Biochemist: What surface does this minibinder cover on its target, a BON domain-containing protein from Acidobacteriota?

The target sequence is MFKQLCSFVATMALTASIAHAASVDVDDRKDFQVFKDVATSVERYAQFTIFDDVSASVKDGVVTLTGKVTMPYKRDDIGRRVAKVDGVSDVRNQMTVLPVSQFDQELRYRIARSIYNNSNFWNYAIMANPPIHIIVEHGRVTLTGVVQSEVDRMLARSLATQFGALSVTNALKTDAEVSAALEKSE

The 65-residue starting binder is SEGQEQREWARRYDAVQKVMRESERTGIPVDPKDLAELLKAFRANDVDEVLRVAERILEKIEAAQ

The predicted pose of the binder on its target:
């Protein structure tokens, strides 16, 4: 939970700091609570998997959703779920749907097996929301999420280097990086 | 074959994830003995056993709702 929440909080903090320098206390606290509830709603979506990436920003109860999901119904379902969260006045659903590609689908599962069948990551595989997400678009791979250490971050990137991947972008964060970012944004 | 092994891994992983996500969604915990069985089968790469145990757990969760 906190690893995914920290990702959402970092997105909200970046967006909010530009717009809200003068009005920090009440509106930021309400938007932060809405953000947390949005994150929980997405995490509880049974079809949200390690192959999907969802980011949110919240301003004055307006939630902007960005990211990439594997199926159109996921985009629609997440938008509807977020719209029902207390404090949400509007949802700007800007998520995109990853292309239908058997090649990309096989690559996703090959990378997932490489990572989550590795003894360093077995304990992650059995979490309801495993922390390493694998986003594949036209053979281009992006790793997102939060891992415990830099060693894990580097290992995950190495394990994601698979035949057929045109590129691997390592967008993983560590617990230390997320903790440091939260302290600065508070 | 590599292709077959990958498809079987995908089936095992999806079954484990469905169990864990359904338990999270409903708040109904997985019986510890069933969970241990599921993880043992997953680590042994035994796709038939993973699927069998996962279905049993899902049936228990549904019955408890």
């Amino acid at each position: 939970m906190f690893k995914q929440l920290c990702s959402f909080v970092a997105t909200m903090a970046l967006t909010a700091s530009i717009a809200h320098a003068a009005s920090v206390d009440v509106d930021d606290r309400k938007d932060f609570q809405v953000f947390k509830d949005v994150a929980t709603s997405v995490e509880r979506y049974a079809q949200f998997t390690i192959f999907d990436d969802v980011s949110a920003s919240v301003k004055d109860g307006v939630v902007t959703l960005t990211g990439k999901v594997t199926m159109p119904y996921k985009r629609d379902d997440i938008g509807r779920r977020v719209a029902k969260v207390d404090g949400v006045s509007d949802v700007r659903n800007q998520m995109t749907v990853l292309p239908v590609s058997q090649f990309d689908q096989e690559l996703r599962y090959r990378i997932a097996r490489s990572i989550y069948n590795n003894s360093n990551f077995w304990n992650y595989a059995i979490m309801a929301n495993p922390p390493i997400h694998i986003i594949v678009e036209h053979g281009r791979v992006t790793l997102t999420g939060v891992v415990q250490s830099e060693v894990d971050r580097m290992l995950a990137r190495s394990l994601a280097t698979q035949f057929g991947a045109l590129s691997v972008t390592n967008a993983l964060k560590t617990d230390a990086e997320v903790s440091a970012a939260l302290e600065k944004s508070e | 074959s590599e292709g077959q092994e990958q498809r079987e891994w995908a089936r095992r992983y999806d079954a484990v994830q469905k169990v864990m996500r359904e338990s999270e969604r409903t708040g109904i915990p997985v019986d510890p003995k069933d969970l241990a069985e599921l993880l043992k089968a997953f680590r042994a790469n035994d796709v038939d056993e993973v699927l069998r145990v996962a279905e049993r757990i899902l049936e228990k969760i549904e019955a408890a709702q």

Structural biologist: It covers a helical stretch bearing aromatic side chains and arginines, along with neighbouring loops. The binder's first helix supplies most of the contacts, and its second helix the rest. All the structures and binding outcomes here are predicted rather than measured.

Biochemist: What does W9->Q do in the binder's first helix?

Structural biologist: Predicted binding is reduced. The tryptophan lies against target Y109, A112, R113, Y116 and N117, and the mutant cannot be placed reliably. Glutamine probably lacks the broad, flat face this patch suits. The starting sequence remains the working design.

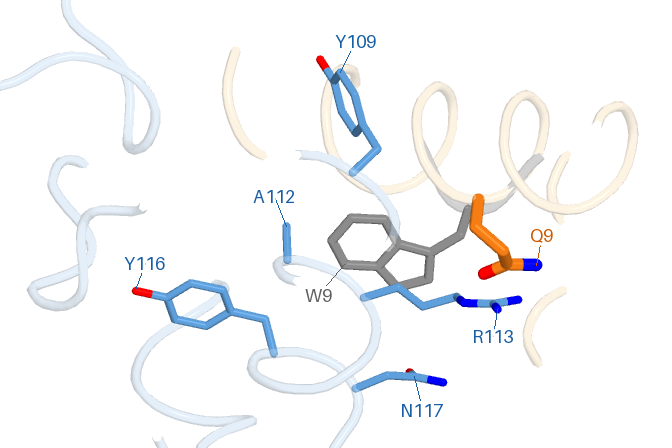
W9->Q overlaid on the earlier pose, with the old side chain gray, the new one orange, and target Y109, A112, R113, Y116 and N117 blue. These views use one predicted model apiece and draw its polar contacts as dashes; the text follows the consensus of the predictions, so the two can differ.

Biochemist: And L39->E, in the second helix?

Structural biologist: The modelled interaction gets much stronger. Leucine rests on target I126, whereas glutamate lies against target W122 and hydrogen-bonds to it, plausibly because a carboxylate suits the indole NH. Binder V16 also reaches W122, and binder F42 meets target N117, although some other contacts go. This mutant becomes the working design.

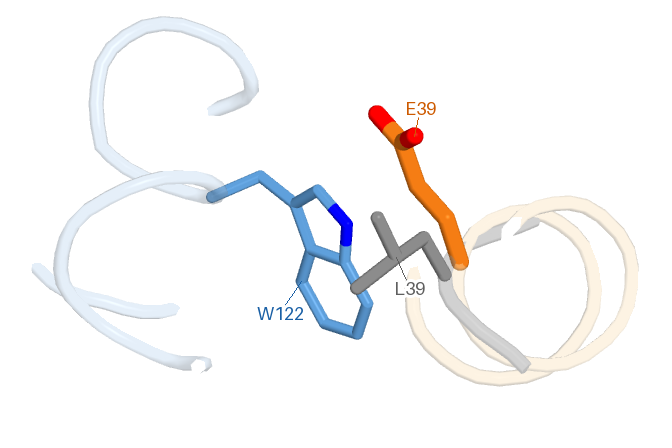
L39->E beside target W122, with the old binder overlaid on the new pose.

Biochemist: What about E2->D, near the binder's N-terminus?

Structural biologist: Predicted binding is essentially unchanged. The salt bridge moves from target R110 to R113, suggesting that either arginine can serve as a partner. The working design keeps E2.

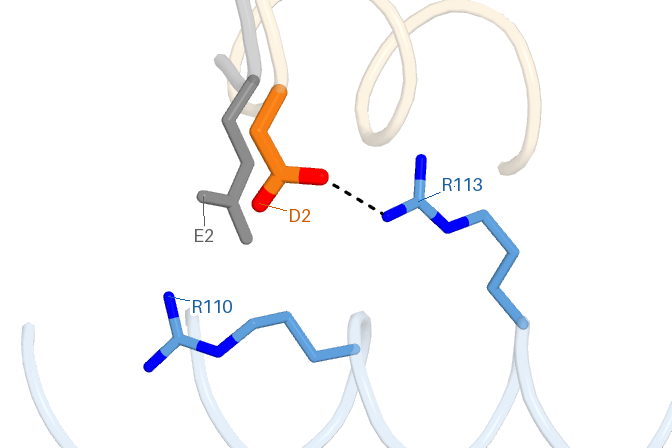
E2->D with target R110 and R113.

Biochemist: How does E24->L fare, late in the first helix?

Structural biologist: It underperforms in silico, so E24 stays. Both side chains touch target A128, and the mutant adds contacts elsewhere with target N117 and I126. The contacts don't explain the decline.

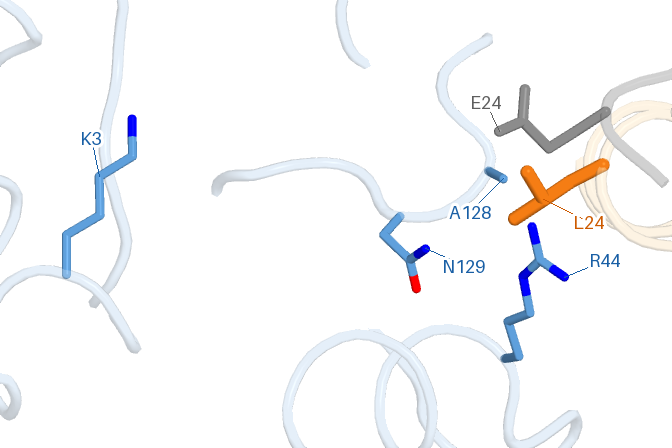
E24->L with target K3, R44, A128 and N129.

Biochemist: Suppose R21->Q and L38->N come together, one in each helix?

Structural biologist: That mutant is expected to be a far weaker binder. Binder R21 hydrogen-bonds to target N129 and the backbone of A46, F48 and A128, while binder L38 leans on target W122. With both replaced, no dependable arrangement emerges. Shorter reach at 21 or lost hydrophobic packing at 38 could be responsible. Neither mutation is kept.

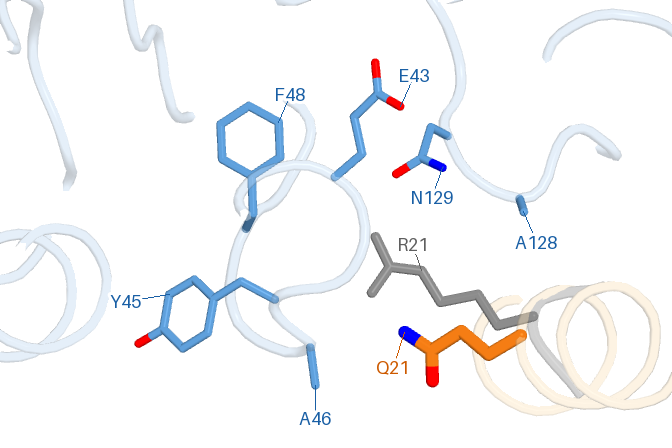
R21->Q overlaid on the earlier pose, near target A46, F48, A128 and N129.

Biochemist: What happens with the shorter acid, E39->D?

Structural biologist: Predicted binding is sharply reduced. Aspartate only grazes target W122 and loses the hydrogen bond, while binder V16 and L35 lose target W122 and I126, respectively. The charge is the same, so glutamate's extra methylene probably provides needed reach. E39 stays.

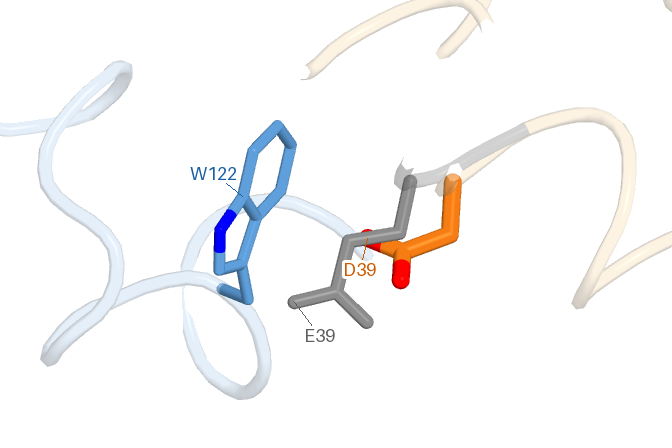
E39->D beside target W122.

Biochemist: And E5->D with Y13->R, both in the first helix?

Structural biologist: The modelled interaction gets much weaker. The shortened acid gives up its salt bridge to target R113. Tyrosine covers target I50, but arginine finds no stable partner. Binder Q17 also loses its hold on target P130 and the backbone of A125 and M127. The mutations' effects can't be separated, and both are dropped.

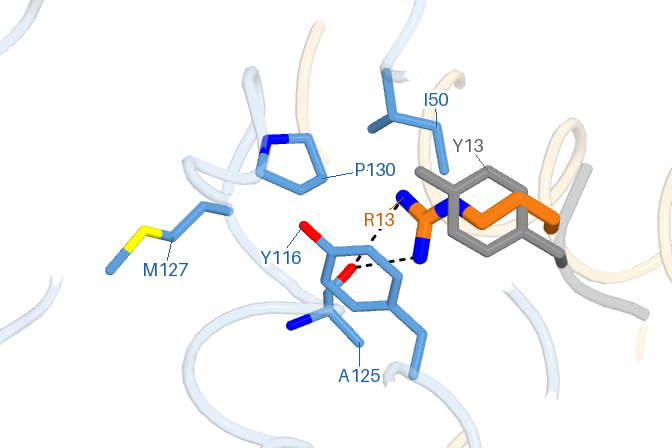
Y13->R with target I50, Y116, A125, M127 and P130.

Biochemist: What does reversing a charge with E39->K do?

Structural biologist: It is expected to reduce affinity greatly. Lysine settles on target I126 instead of bonding to W122. Binder V16 loses target W122 too, and binder R21 loses the backbone of target A46. In this setting, moving away from the indole appears costly, so E39 is retained.

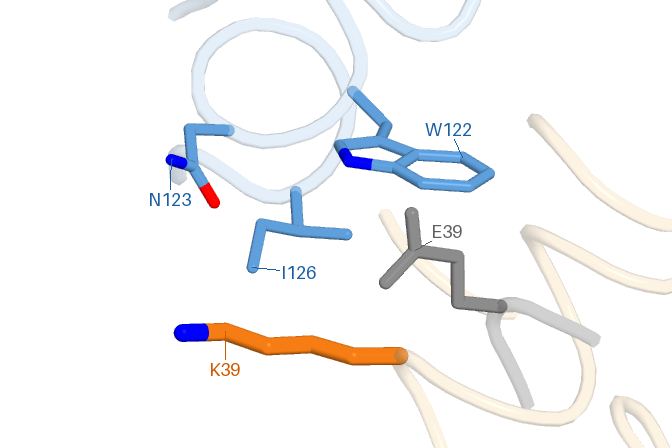
E39->K with target W122, N123 and I126.

Biochemist: How about an aromatic ring, with E24->Y?

Structural biologist: Predicted binding is reduced. Tyrosine still touches target A128, but binder R21 loses backbone bonds to target A46 and F48, and binder W9 loses target Y109. The ring may disturb the neighbouring loop contacts, though leucine falls short without those losses. E24 stays.

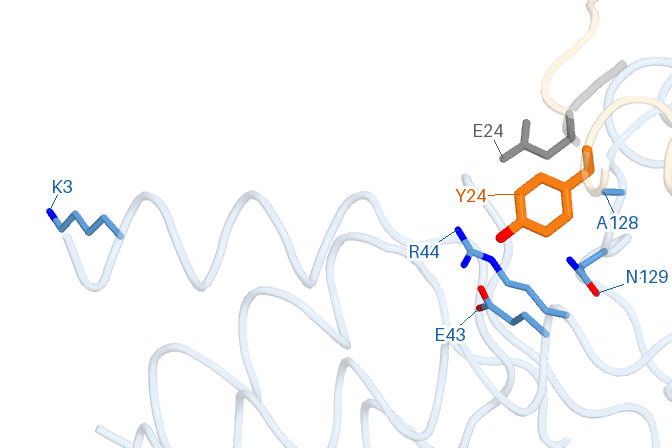
E24->Y with target K3, E43, R44, A128 and N129.

Biochemist: What about R43->M, at the end of the binder's second helix?

Structural biologist: This is expected to enhance affinity. Arginine rests against target S119, whereas methionine spreads across N117, N118, S119 and W122. A flexible, uncharged side chain seems to fit more snugly beside the indole. M43 joins the working design.

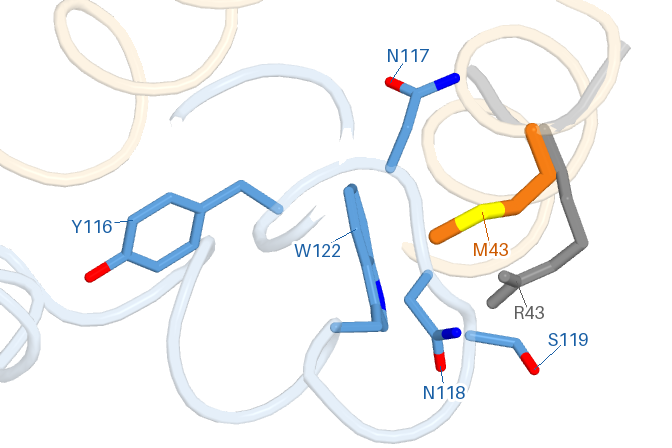
R43->M with target Y116, N117, N118, S119 and W122.

Biochemist: And Q6->L with W9->F, about a turn apart in the first helix?

Structural biologist: The pair outperforms the working design in silico. Glutamine touches target Y109, while leucine also reaches R110 and R113, perhaps along their aliphatic stems. Phenylalanine preserves tryptophan's packing against target Y109, A112 and R113, and touches N117 without the former hydrogen bond. Binder R12 now bonds to that asparagine, while binder L38 slips from target W122. Neither mutation can be credited alone, and both carry forward.

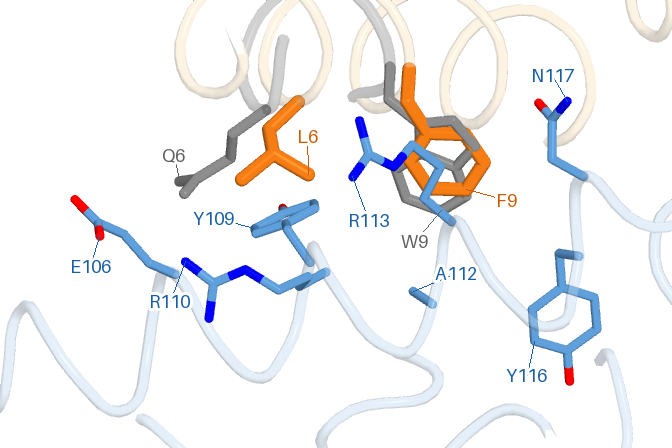
Q6->L and W9->F with target Y109, R110, A112, R113 and N117.

Biochemist: What if E2->N removes a charge?

Structural biologist: The modelled interaction holds about level. Salt bridges to target R110 and R113 disappear, and asparagine makes no lasting contact. These pairings at the helix tip probably contribute little, perhaps because water competes for them. E2 remains.

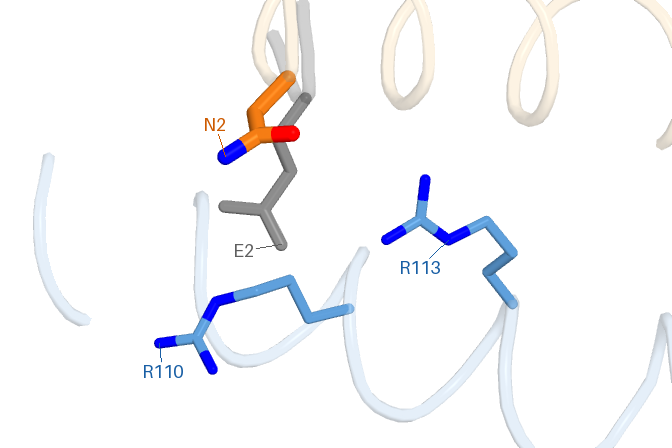
E2->N with target R110 and R113.

Biochemist: How does E39->K fare in the current working design?

Structural biologist: Here predicted binding is about unchanged. Lysine lacks glutamate's hydrogen bond but now stays against target W122. The binder differs at positions 6, 9 and 43 from the earlier comparison, so the mutation's cost seems to depend on its surroundings. One possibility is that nearby binder R43 is no longer there to repel it. E39 is kept.

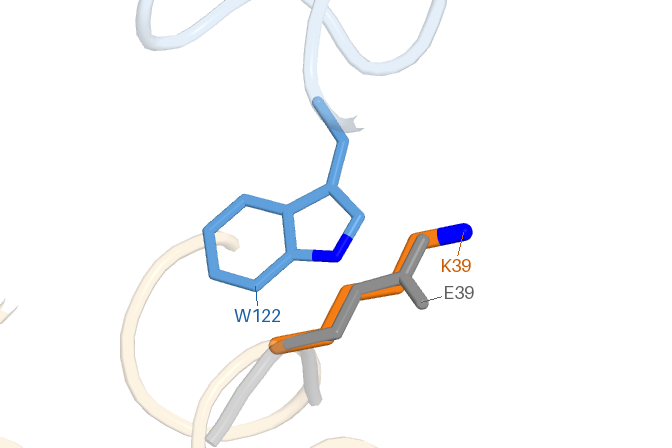
E39->K beside target W122.

Biochemist: And E39->L, restoring the starting residue?

Structural biologist: That mutant is expected to be a weaker binder. Leucine touches target W122 without a hydrogen bond. Binder V16 and F42 lose that ring, with F42 shifting to target Y116, and binder Q17 loses its bond to target A125. Simply touching the indole is apparently insufficient, and E39 stays.

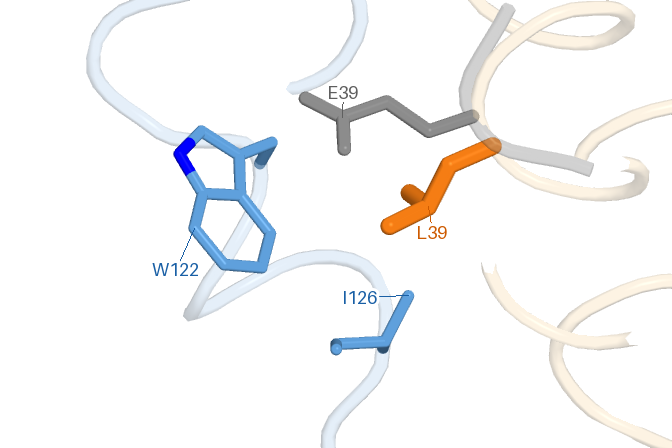
E39->L with target W122 and I126.

Biochemist: What does R21->K do in the first helix?

Structural biologist: It performs about equally in silico. Lysine keeps the hydrogen bonds to target A128 and N129 but gives up those to the backbone of target Y45, A46 and F48. Those seem dispensable here, with a long, positive side chain still in place. The working design retains R21.

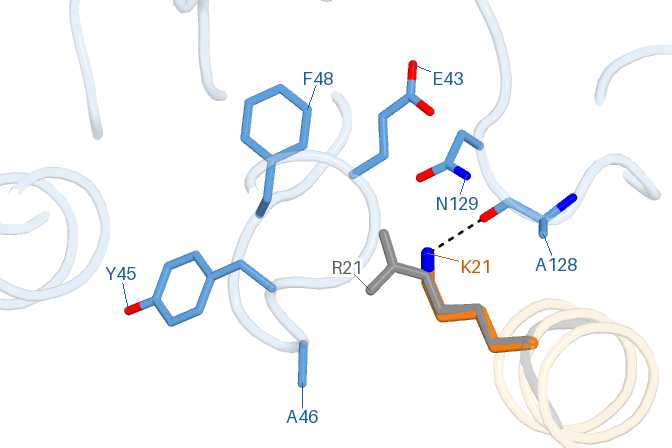
R21->K with target Y45, A46, F48, A128 and N129.

Biochemist: And L38->M, in the second helix?

Structural biologist: Expected affinity hardly moves. Both hydrophobic side chains merely brush target W122, so there is probably little to gain or lose. L38 stays.

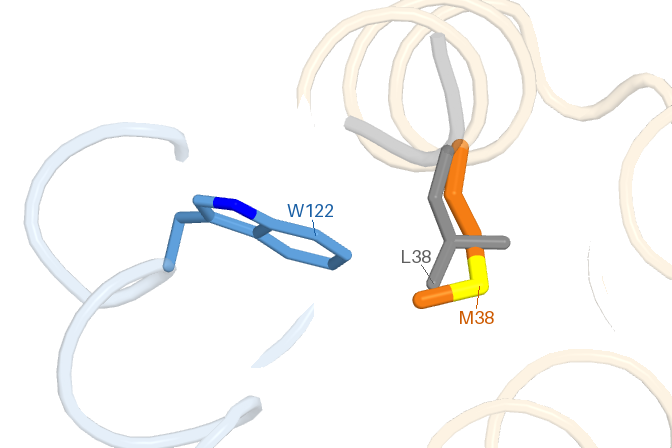
L38->M beside target W122.

Biochemist: Which design comes out best overall?

Structural biologist: The one carrying Q6->L, W9->F, L39->E and R43->M. Its predicted binding is greatly improved over the start, and its interface is modelled with confidence.

Its sequence is SEGQELREFARRYDAVQKVMRESERTGIPVDPKDLAELEKAFMANDVDEVLRVAERILEKIEAAQ

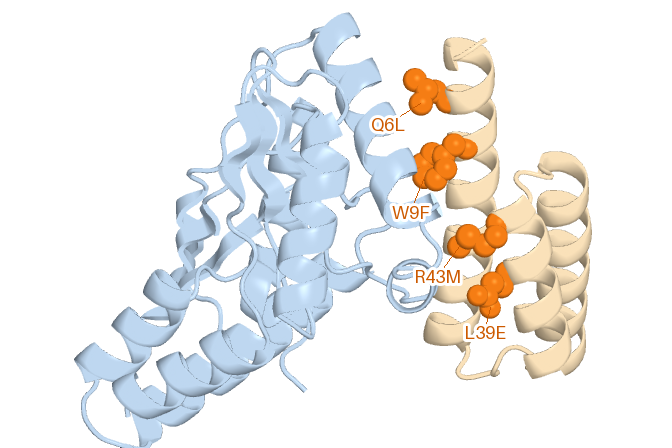
The whole final complex, with the target pale blue, the binder pale orange and side chains that differ from the start as orange spheres.

Biochemist: So what does this target want from a binder?

Structural biologist: Against target Y109, A112 and R113, the predictions favor an aromatic ring at binder position 9, best as phenylalanine paired with leucine at 6. They also favor keeping binder E5 by target R113 and binder Y13 on target I50, though that evidence comes from a combined change.

Around target W122, they favor methionine at binder position 43 and glutamate at 39, with binder V16 and F42 packing alongside. Aspartate and leucine at 39 are disfavored, and lysine is tolerated only in the later setting.

Along the target's loops, the favored design offers hydrogen bonds from Q17 and a long, positive side chain at 21, where lysine does about as well as arginine. Binder position 2 has some latitude, and 38 accepts methionine. The predictions argue against glutamine at 9, glutamine at 21 combined with asparagine at 38, and leucine or tyrosine in place of binder E24.